A binder for this OmpR/PhoB-type domain-containing protein from Actinomycetota faces a chemically mixed site. Carboxylates and amides lie beside aliphatic side chains, with arginines nearby, so any polar group that is covered needs a partner to replace the water it loses. The structures and binding effects described here are all computed, and none has been measured.

The target: MPERAVRLAGTRYRMEVRGQAVVLNDELIPVPPGPIAVLRVLARNPGRVLSCAEIRRAAPNWSAVDDHAIEMAVSRLRRTLQDGNLVQTVMRRGYRLAA

The starting binder, a nanobody: QVQLVESGGGLVQAGGSLRLSCAASRRTDRIASTAWFRQAPGKEREFVAKIYRITLRTTYGDSVKGRFTISRDKGKNTVYLQMDSLKPEDTAVYYCAASTSTKDTVGPEDYDYWGQGTQVTVSS

Predicted structure:
């Protein structure tokens, strides 16, 4: 994945998604395969809300992944990035990466 | 496990400035955010400011917004509170606190580690 700068609401940050890790404000953070797949999908269009179905469709080889697995991956991603406001839930619509 | 030590408190005249420091004994990957709270005599602890360890996103209480700045020195595991344009109403014991929660809540119950506090007194 090419490097991309992504802004969190009210704060500037830089994010680069790599194979099994993310560089966030110059800190290298290992990210498990499920969570990083979600992050890649959301990072394509920061700010855009994607449903579980849209995330499933966009992630490679995820056609059999259910909504609960996606929810768990998002929960793990939030803990891994250590700021829950970076990946936001939009109630009854889905998830977005803050822009 | 994580010990938080505040410093930089003292006596200052209204309109003056102070810089508080919160040093952590060790970096821990479980800490998501660090905050300052304050407690004036007879009052409940009041949220002052919060900074997230990695994203550096900040949140301020309404009474200090625009006057106080929270920041973090990653190399030294230290969080600072720069307090400018101080008022007598800012007089309080200031506490450093750290949380493992990634949520945006600002209540004292969401903070797992606390320092002993440092006194700030702002005279007229």
């Amino acid at each position: 994945m090419p490097e991309r700068a992504v802004r969190l609401a009210g704060t500037r940050y830089r994010m680069e998604v790599r194979g099994q890790a993310v560089v966030l404000n110059d800190e290298l953070i290992p990210v498990p395969p499920g969570p990083i797949a979600v992050l890649r999908v959301l990072a394509r269009n920061p700010g855009r809300v994607l449903s579980c179905a849209e995330i499933r469709r966009a992630a490679p080889n995820w056609s059999a992944v259910d909504d609960h697995a996606i929810e768990m991956a998002v929960s793990r991603l939030r803990r891994t990035l250590q700021d829950g406001n970076l990946v936001q839930t939009v109630m009854r619509r889905g998830y977005r990466l803050a822009a | 496990q994580v010990q938080l030590v505040e410093s930089g408190g003292g006596l200052v005249q209204a309109g003056g400035s102070l810089r508080l420091s919160c040093a952590a004994s060790r970096r821990t990957d479980r800490i998501a955010s660090t905050a300052w709270f304050r407690q004036a005599p007879g009052k409940e602890r009041e949220f002052v400011a919060k900074i997230y360890r990695i994203t550096l996103r900040t949140t301020y209480g309404d009474s200090v917004k625009g006057r106080f700045t929270i920041s973090r020195d990653k190399g030294k595991n230290t969080v600072y509170l720069q307090m400018d344009s101080l008022k007598p109403e800012d007089t309080a014991v200031y506490y450093c606190a750290a949380s493992t929660s990634t949520k945006d809540t600002v209540g004292p119950e969401d903070y797992d580690y606390w320092g002993q506090g440092t006194q700030v007194t702002v005279s007229s």

Numbering is sequential along each chain, without antibody conventions. Initially the binder's CDR2 meets target L24, N25, E27, I29, Q82, D83 and N85, while CDR1 reaches Q82 and CDR3 lies along Q82 to G84.

## Trial 1: R30I+T102G

Binder R30 grazes target Q82, while binder T102 rests against Q82 and D83 and makes a backbone-to-backbone hydrogen bond with G84. The predicted verdict on R30I+T102G is favorable, making it the current lead. I30 still grazes Q82, and G102 keeps only the backbone bond. Binder T55 loses its backbone bond to target N25. These contacts do not explain the gain.

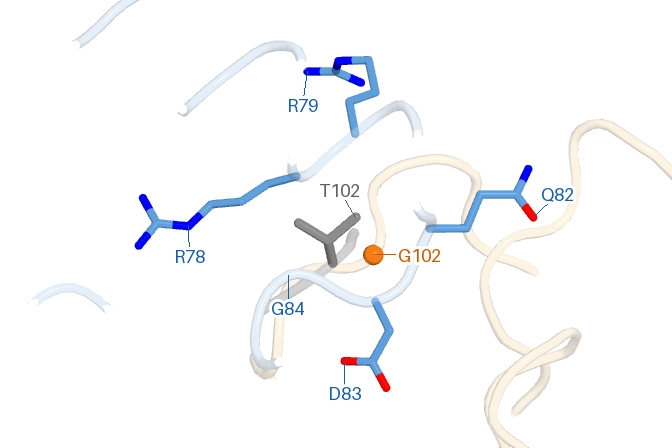
T102G (old side chain gray, new orange) near target Q82, D83 and G84 (blue). These views use one predicted model apiece and draw its polar contacts as dashes; the discussion ignores those that don't recur across predictions.

## Trial 2: R57I+T100E

Binder R57 forms a salt bridge with target D83 and leans on N85; binder T100 has no lasting contact. With R57I+T100E, the binder is predicted to grip far more loosely than the current lead. I57 keeps only N85, and E100 finds no partner. Losing the salt bridge is the likely cost.

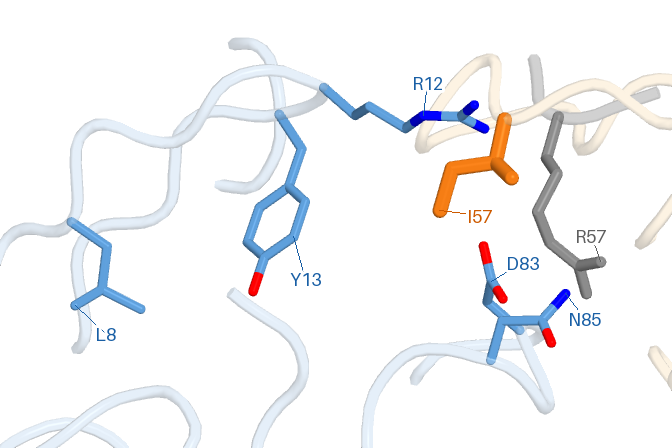
R57I near target R12, D83 and N85.

## Trial 3: R53G+G102R

Binder R53 pairs with target E27 and hydrogen-bonds to Q82; binder G102 bonds to G84. Under R53G+G102R, predicted binding suffers greatly, and no reliable complex emerges. Glycine cannot replace those side-chain bonds, and R102 may be unwelcome near target R78 and R79.

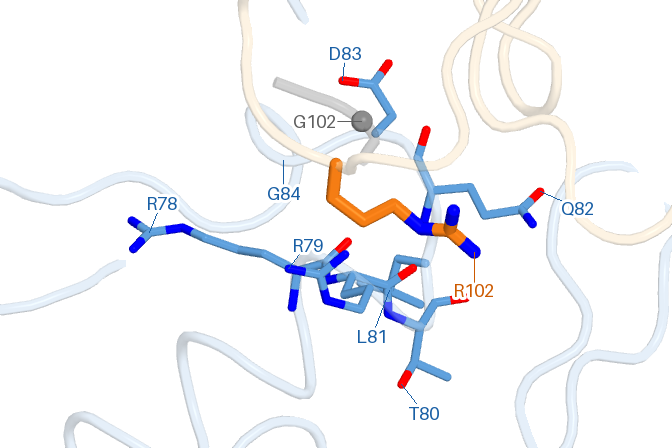
G102R, overlaid on the earlier pose, near target R78, R79 and G84.

## Trial 4: I54L+R57H

Binder I54 nestles against target L24, E27 and I29, its backbone bonded to N25; binder R57 pairs with D83. I54L+R57H sharply impairs modelled binding. L54 keeps its neighbors and adds Q82, but H57 only brushes R12, D83 and N85. Shorter and mostly neutral, histidine is probably a poor counterion, and a new hydrogen bond from binder Y52 to N85 does not compensate.

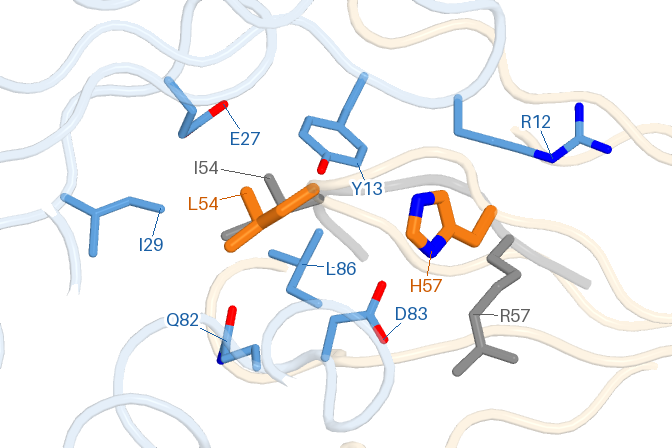
I54L+R57H near target E27, I29 and D83.

## Trial 5: Y52K+R53H

Binder Y52 lies against target D83, and binder R53 links E27 and Q82. Y52K+R53H is a heavy loser for predicted binding. The placement becomes uncertain, perhaps because lysine lacks the ring's flat surface and histidine lacks arginine's reach.

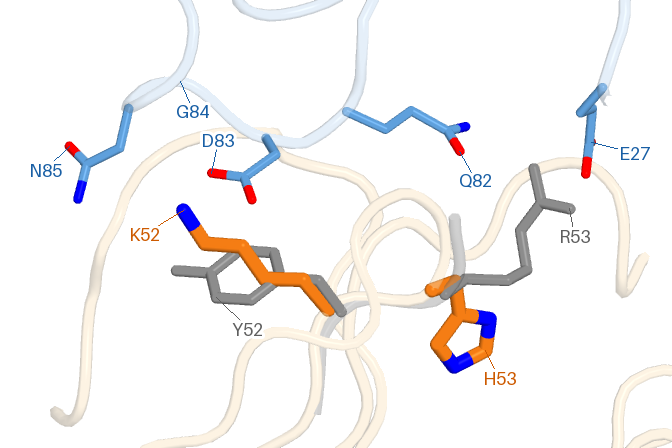
Y52K+R53H, overlaid on the earlier pose, near target E27, Q82 and D83.

## Trial 6: I31N+T55R

Binder I31 skims target Q82; binder T55 hydrogen-bonds to D83 and sits against it and L86. Introducing I31N+T55R greatly lowers predicted affinity, leaving no trustworthy pose. Despite its complementary charge, arginine may be too large for threonine's place.

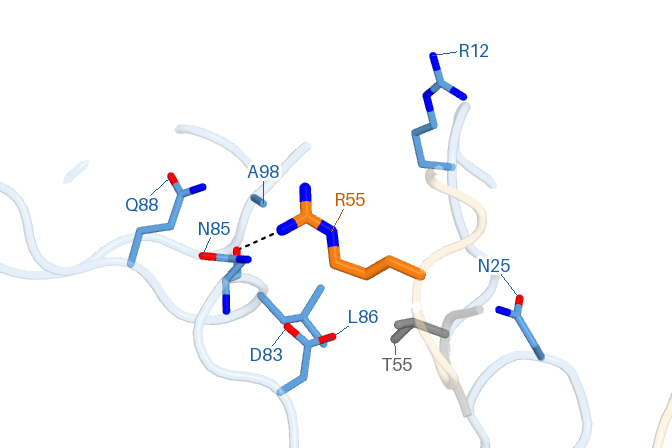
T55R near target N25, D83 and L86.

## Trial 7: K103D+T105E

Neither K103 nor T105 in the binder's CDR3 steadily touches the target. For K103D+T105E, the computed verdict is favorable, and it becomes the current lead. The new residues make no steady contacts either. Added negative charge might suit this arginine-rich target at long range, but that is conjecture.

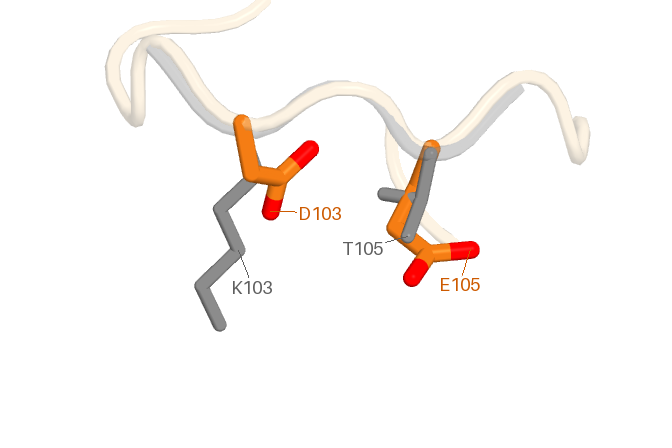
K103D+T105E, with no target residue close enough to draw.

## Trial 8: Y52H+S101I

Binder Y52 covers target D83, and binder S101 lightly touches R79. Once Y52H+S101I is made, the expected grip is much looser than the current lead's. No dependable pose remains. The smaller ring may fit less well, or isoleucine may disturb CDR3.

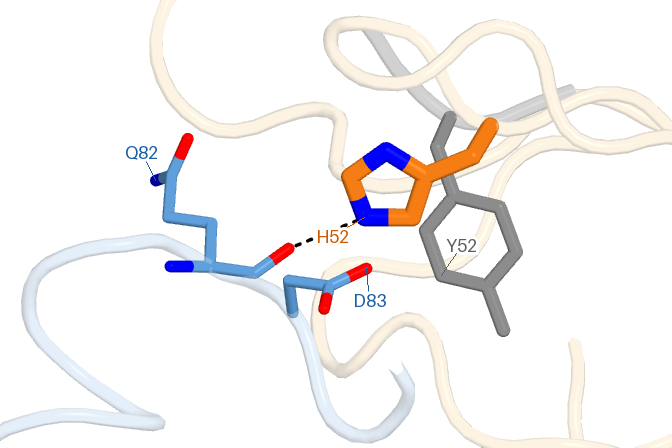
Y52H near target Q82 and D83.

## Trial 9: I30M+R57Y

Binder I30 grazes target Q82, while binder R57 contacts D83 and N85. With I30M+R57Y, modelled binding suffers badly. M30 gains a backbone bond to Q82 and Y57 lies against R12 and N85, but the salt bridge disappears and binder I54 loses target I29. Aromatic contact seems a poor exchange for the charge pair.

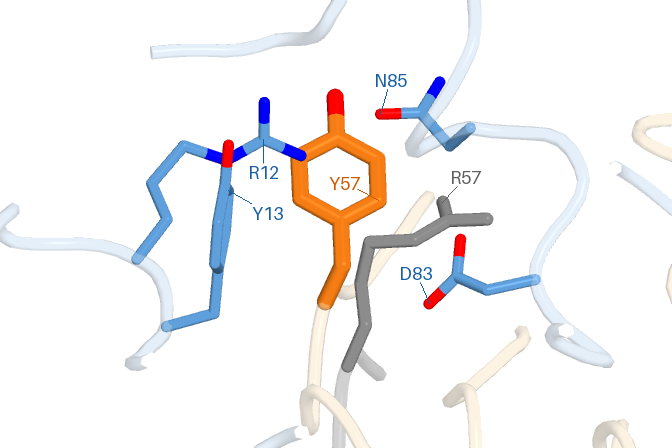
R57Y near target R12, D83 and N85.

## Trial 10: I54L+R57L

Binder I54 occupies the patch around target L24 and I29, and binder R57 pairs with D83. I54L+R57L severely impairs predicted binding, and the pose is unresolved. Since L54 kept its contacts in trial 4, suspicion falls more on the uncharged L57.

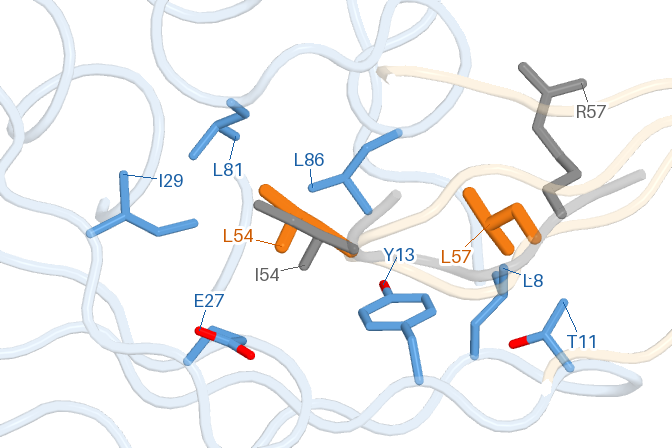
I54L+R57L near target E27, I29 and L86.

## Trial 11: R53V+S101N

Binder R53 engages target E27 and Q82, and binder S101 brushes R79. R53V+S101N counts as a major loser for computed binding. No credible complex forms, plausibly because valine offers neither a charge nor a side-chain hydrogen-bond donor.

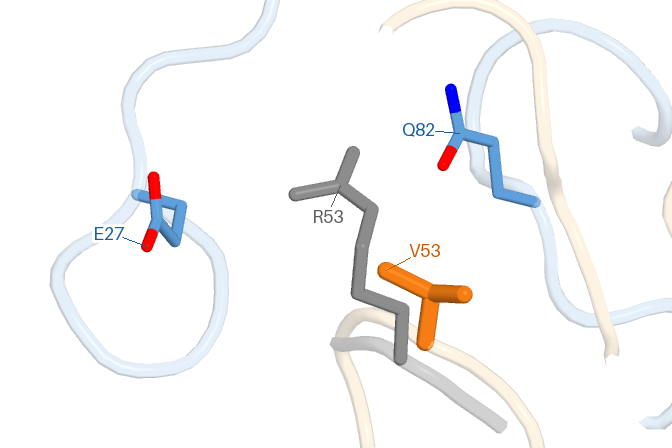
R53V near target E27 and Q82.

## Trial 12: I30N+Y52R

Binder I30 skims target Q82, and binder Y52 rests on D83. Introducing I30N+Y52R lowers expected affinity steeply, with the pose left in doubt. As with lysine, a positive charge at 52 is no evident substitute for tyrosine, though N30 may share the blame.

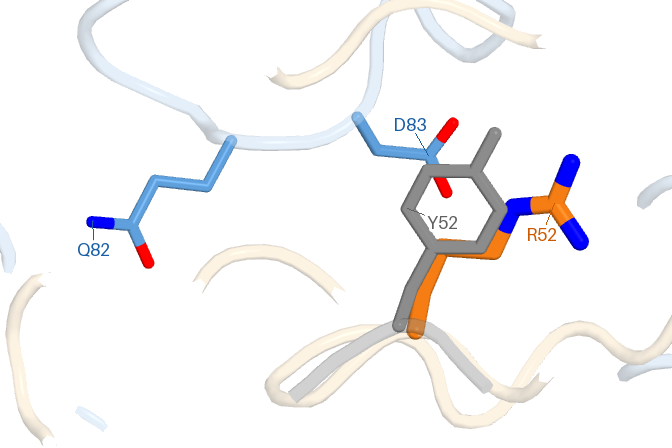
Y52R near target Q82 and D83.

## Trial 13: T55S+G102W

Binder T55 contacts target D83 and L86, and binder G102 bonds to G84. The predicted verdict on T55S+G102W is strongly unfavorable. S55 preserves threonine's contacts and adds a backbone bond to N25. W102 keeps the G84 bond and spreads across R78, R79, Q82 and D83, but binder D29 and A32 lose Q82. The bulky indole may displace CDR1, so its extra contact brings no evident benefit.

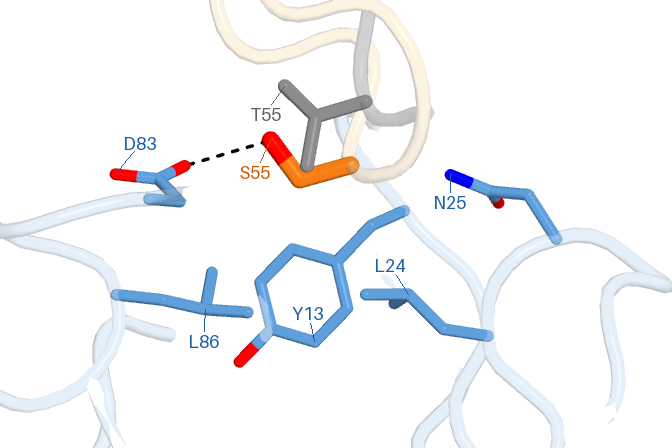
T55S near target N25, D83 and L86.

## Trial 14: I30L+T55V

Binder I30 lightly touches target Q82, while binder T55 hydrogen-bonds to D83. After I30L+T55V, the modelled grip is far looser than the current lead's, with no reliable placement. Valine matches threonine's shape but lacks its hydroxyl, which suggests that this bond matters.

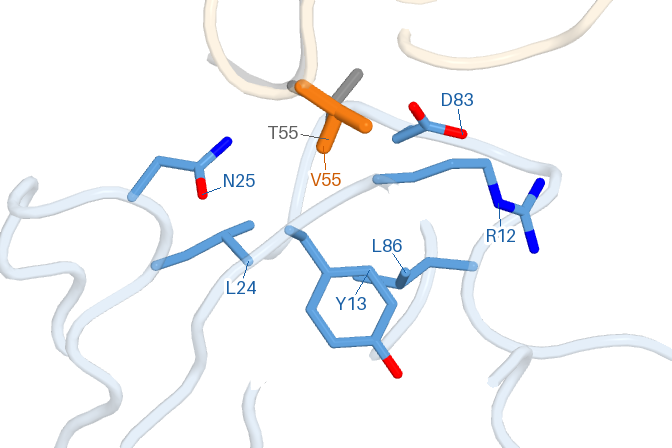
T55V near target L24, D83 and L86.

## Trial 15: R53K+I54S

Binder R53 bridges target E27 and Q82, and binder I54 meets L24, E27 and I29. With R53K+I54S, computed binding suffers heavily, and the pose is uncertain. Lysine lacks arginine's broad array of donors and serine gives up nonpolar surface; either could be responsible.

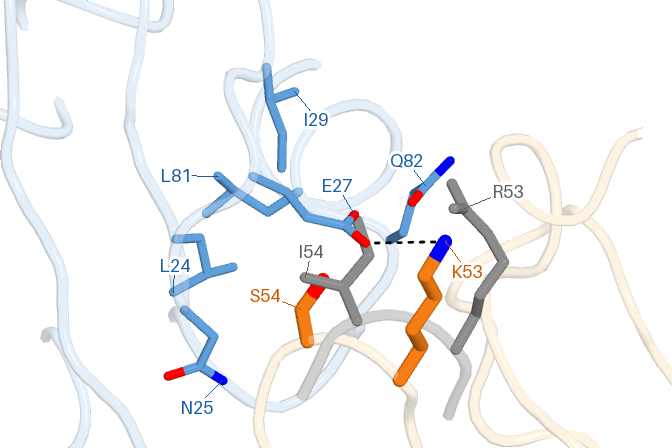
R53K+I54S near target L24, E27, I29 and Q82.

## Trial 16: R53K+D104Y

Binder R53 holds target E27 and Q82; binder D104 sits near the like-charged target D83. R53K+D104Y greatly impairs predicted binding, and no convincing complex emerges. Removing the like charge does not rescue K53, hinting that arginine's geometry matters, although tyrosine could carry its own penalty.

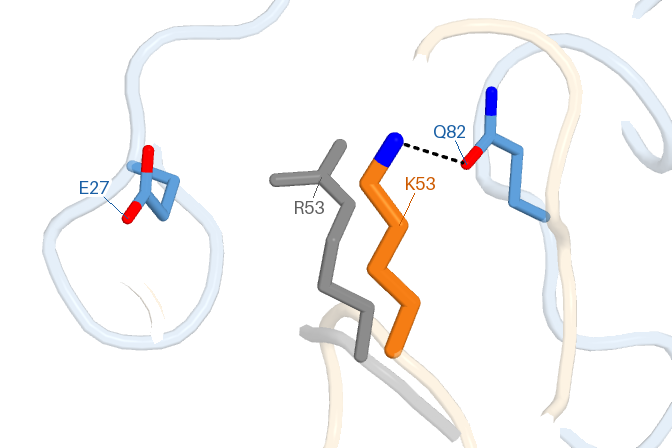
R53K near target E27 and Q82.

## Trial 17: T55D+R57G

Binder T55 and R57 both bond to target D83. T55D+R57G is a decided loser in the prediction, falling far behind the current lead without a dependable pose. Removing the counterion while placing another carboxylate beside D83 probably turns attraction into repulsion.

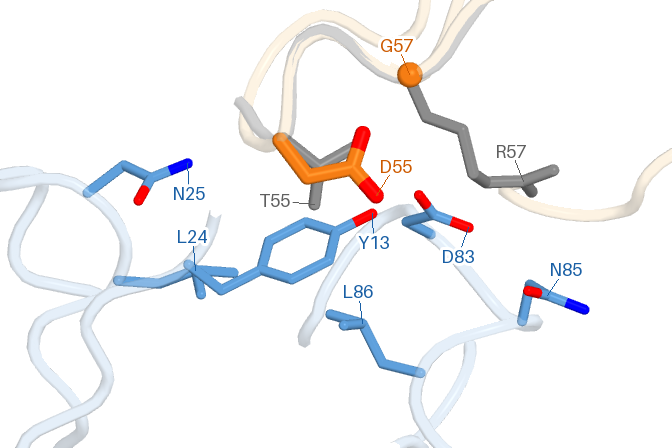
T55D+R57G, overlaid on the earlier pose, near target D83, N85 and L86.

## Trial 18: D29N+G102A

Binder D29 makes a backbone hydrogen bond to target Q82, and binder G102 makes one to G84. Introducing D29N+G102A raises predicted affinity, and it becomes the current lead. Both bonds persist, and A102 now rests against Q82 and D83. A methyl group may add contact without crowding, though N29 could also contribute.

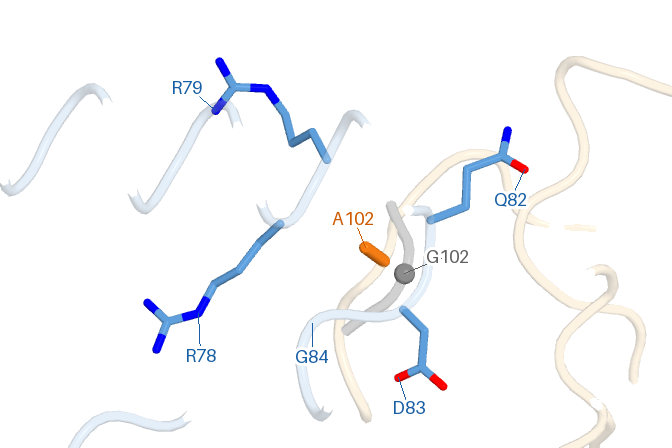
G102A near target Q82, D83 and G84.

## Trial 19: I30M+Y52A

Binder I30 grazes target Q82, and binder Y52 lies on D83. The computed verdict on I30M+Y52A is very unfavorable, with no settled pose. M30 allowed a pose in trial 9, so the missing ring is the likelier cause.

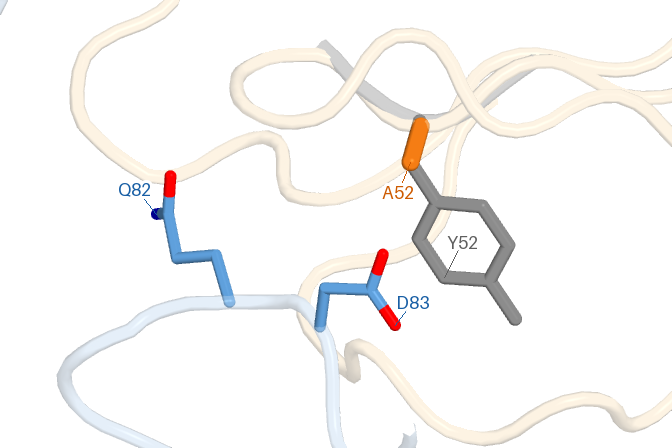
Y52A, overlaid on the earlier pose, near target Q82 and D83.

## What the site asks of a binder

The best design is that of trial 18, carrying D29N+R30I+T102A+K103D+T105E relative to the start. It is predicted to bind far better, with a confidently modelled interface.

Its sequence: QVQLVESGGGLVQAGGSLRLSCAASRRTNIIASTAWFRQAPGKEREFVAKIYRITLRTTYGDSVKGRFTISRDKGKNTVYLQMDSLKPEDTAVYYCAASTSADDEVGPEDYDYWGQGTQVTVSS

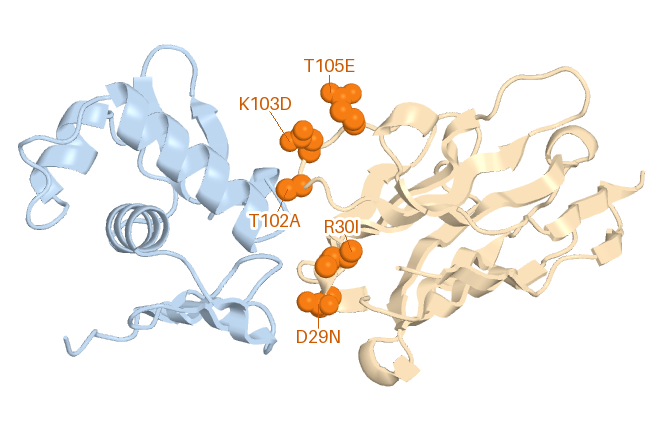
The final complex, with the target pale blue, the binder pale orange and the changed side chains as orange spheres.

Because mutations came in pairs, individual roles remain inferences. The predictions favor keeping the binder's CDR2 core: tyrosine at 52 against target D83, arginine at 53 for E27 and Q82, isoleucine at 54 against L24 and I29, threonine's hydroxyl at 55 for D83, and arginine at 57 as that residue's counterion. Every pair that alters one of these fares far worse.

Around this core, they favor backbone bonds from binder 29 to target Q82 and from binder 102 to G84, with a small residue such as alanine at 102. Isoleucine at 30 and acids at 103 and 105 accompany gains that contacts do not explain. They disfavor bulk at 102, a large, acidic or purely nonpolar side chain at 55, and any replacement tried for the two arginines, even lysine at 53.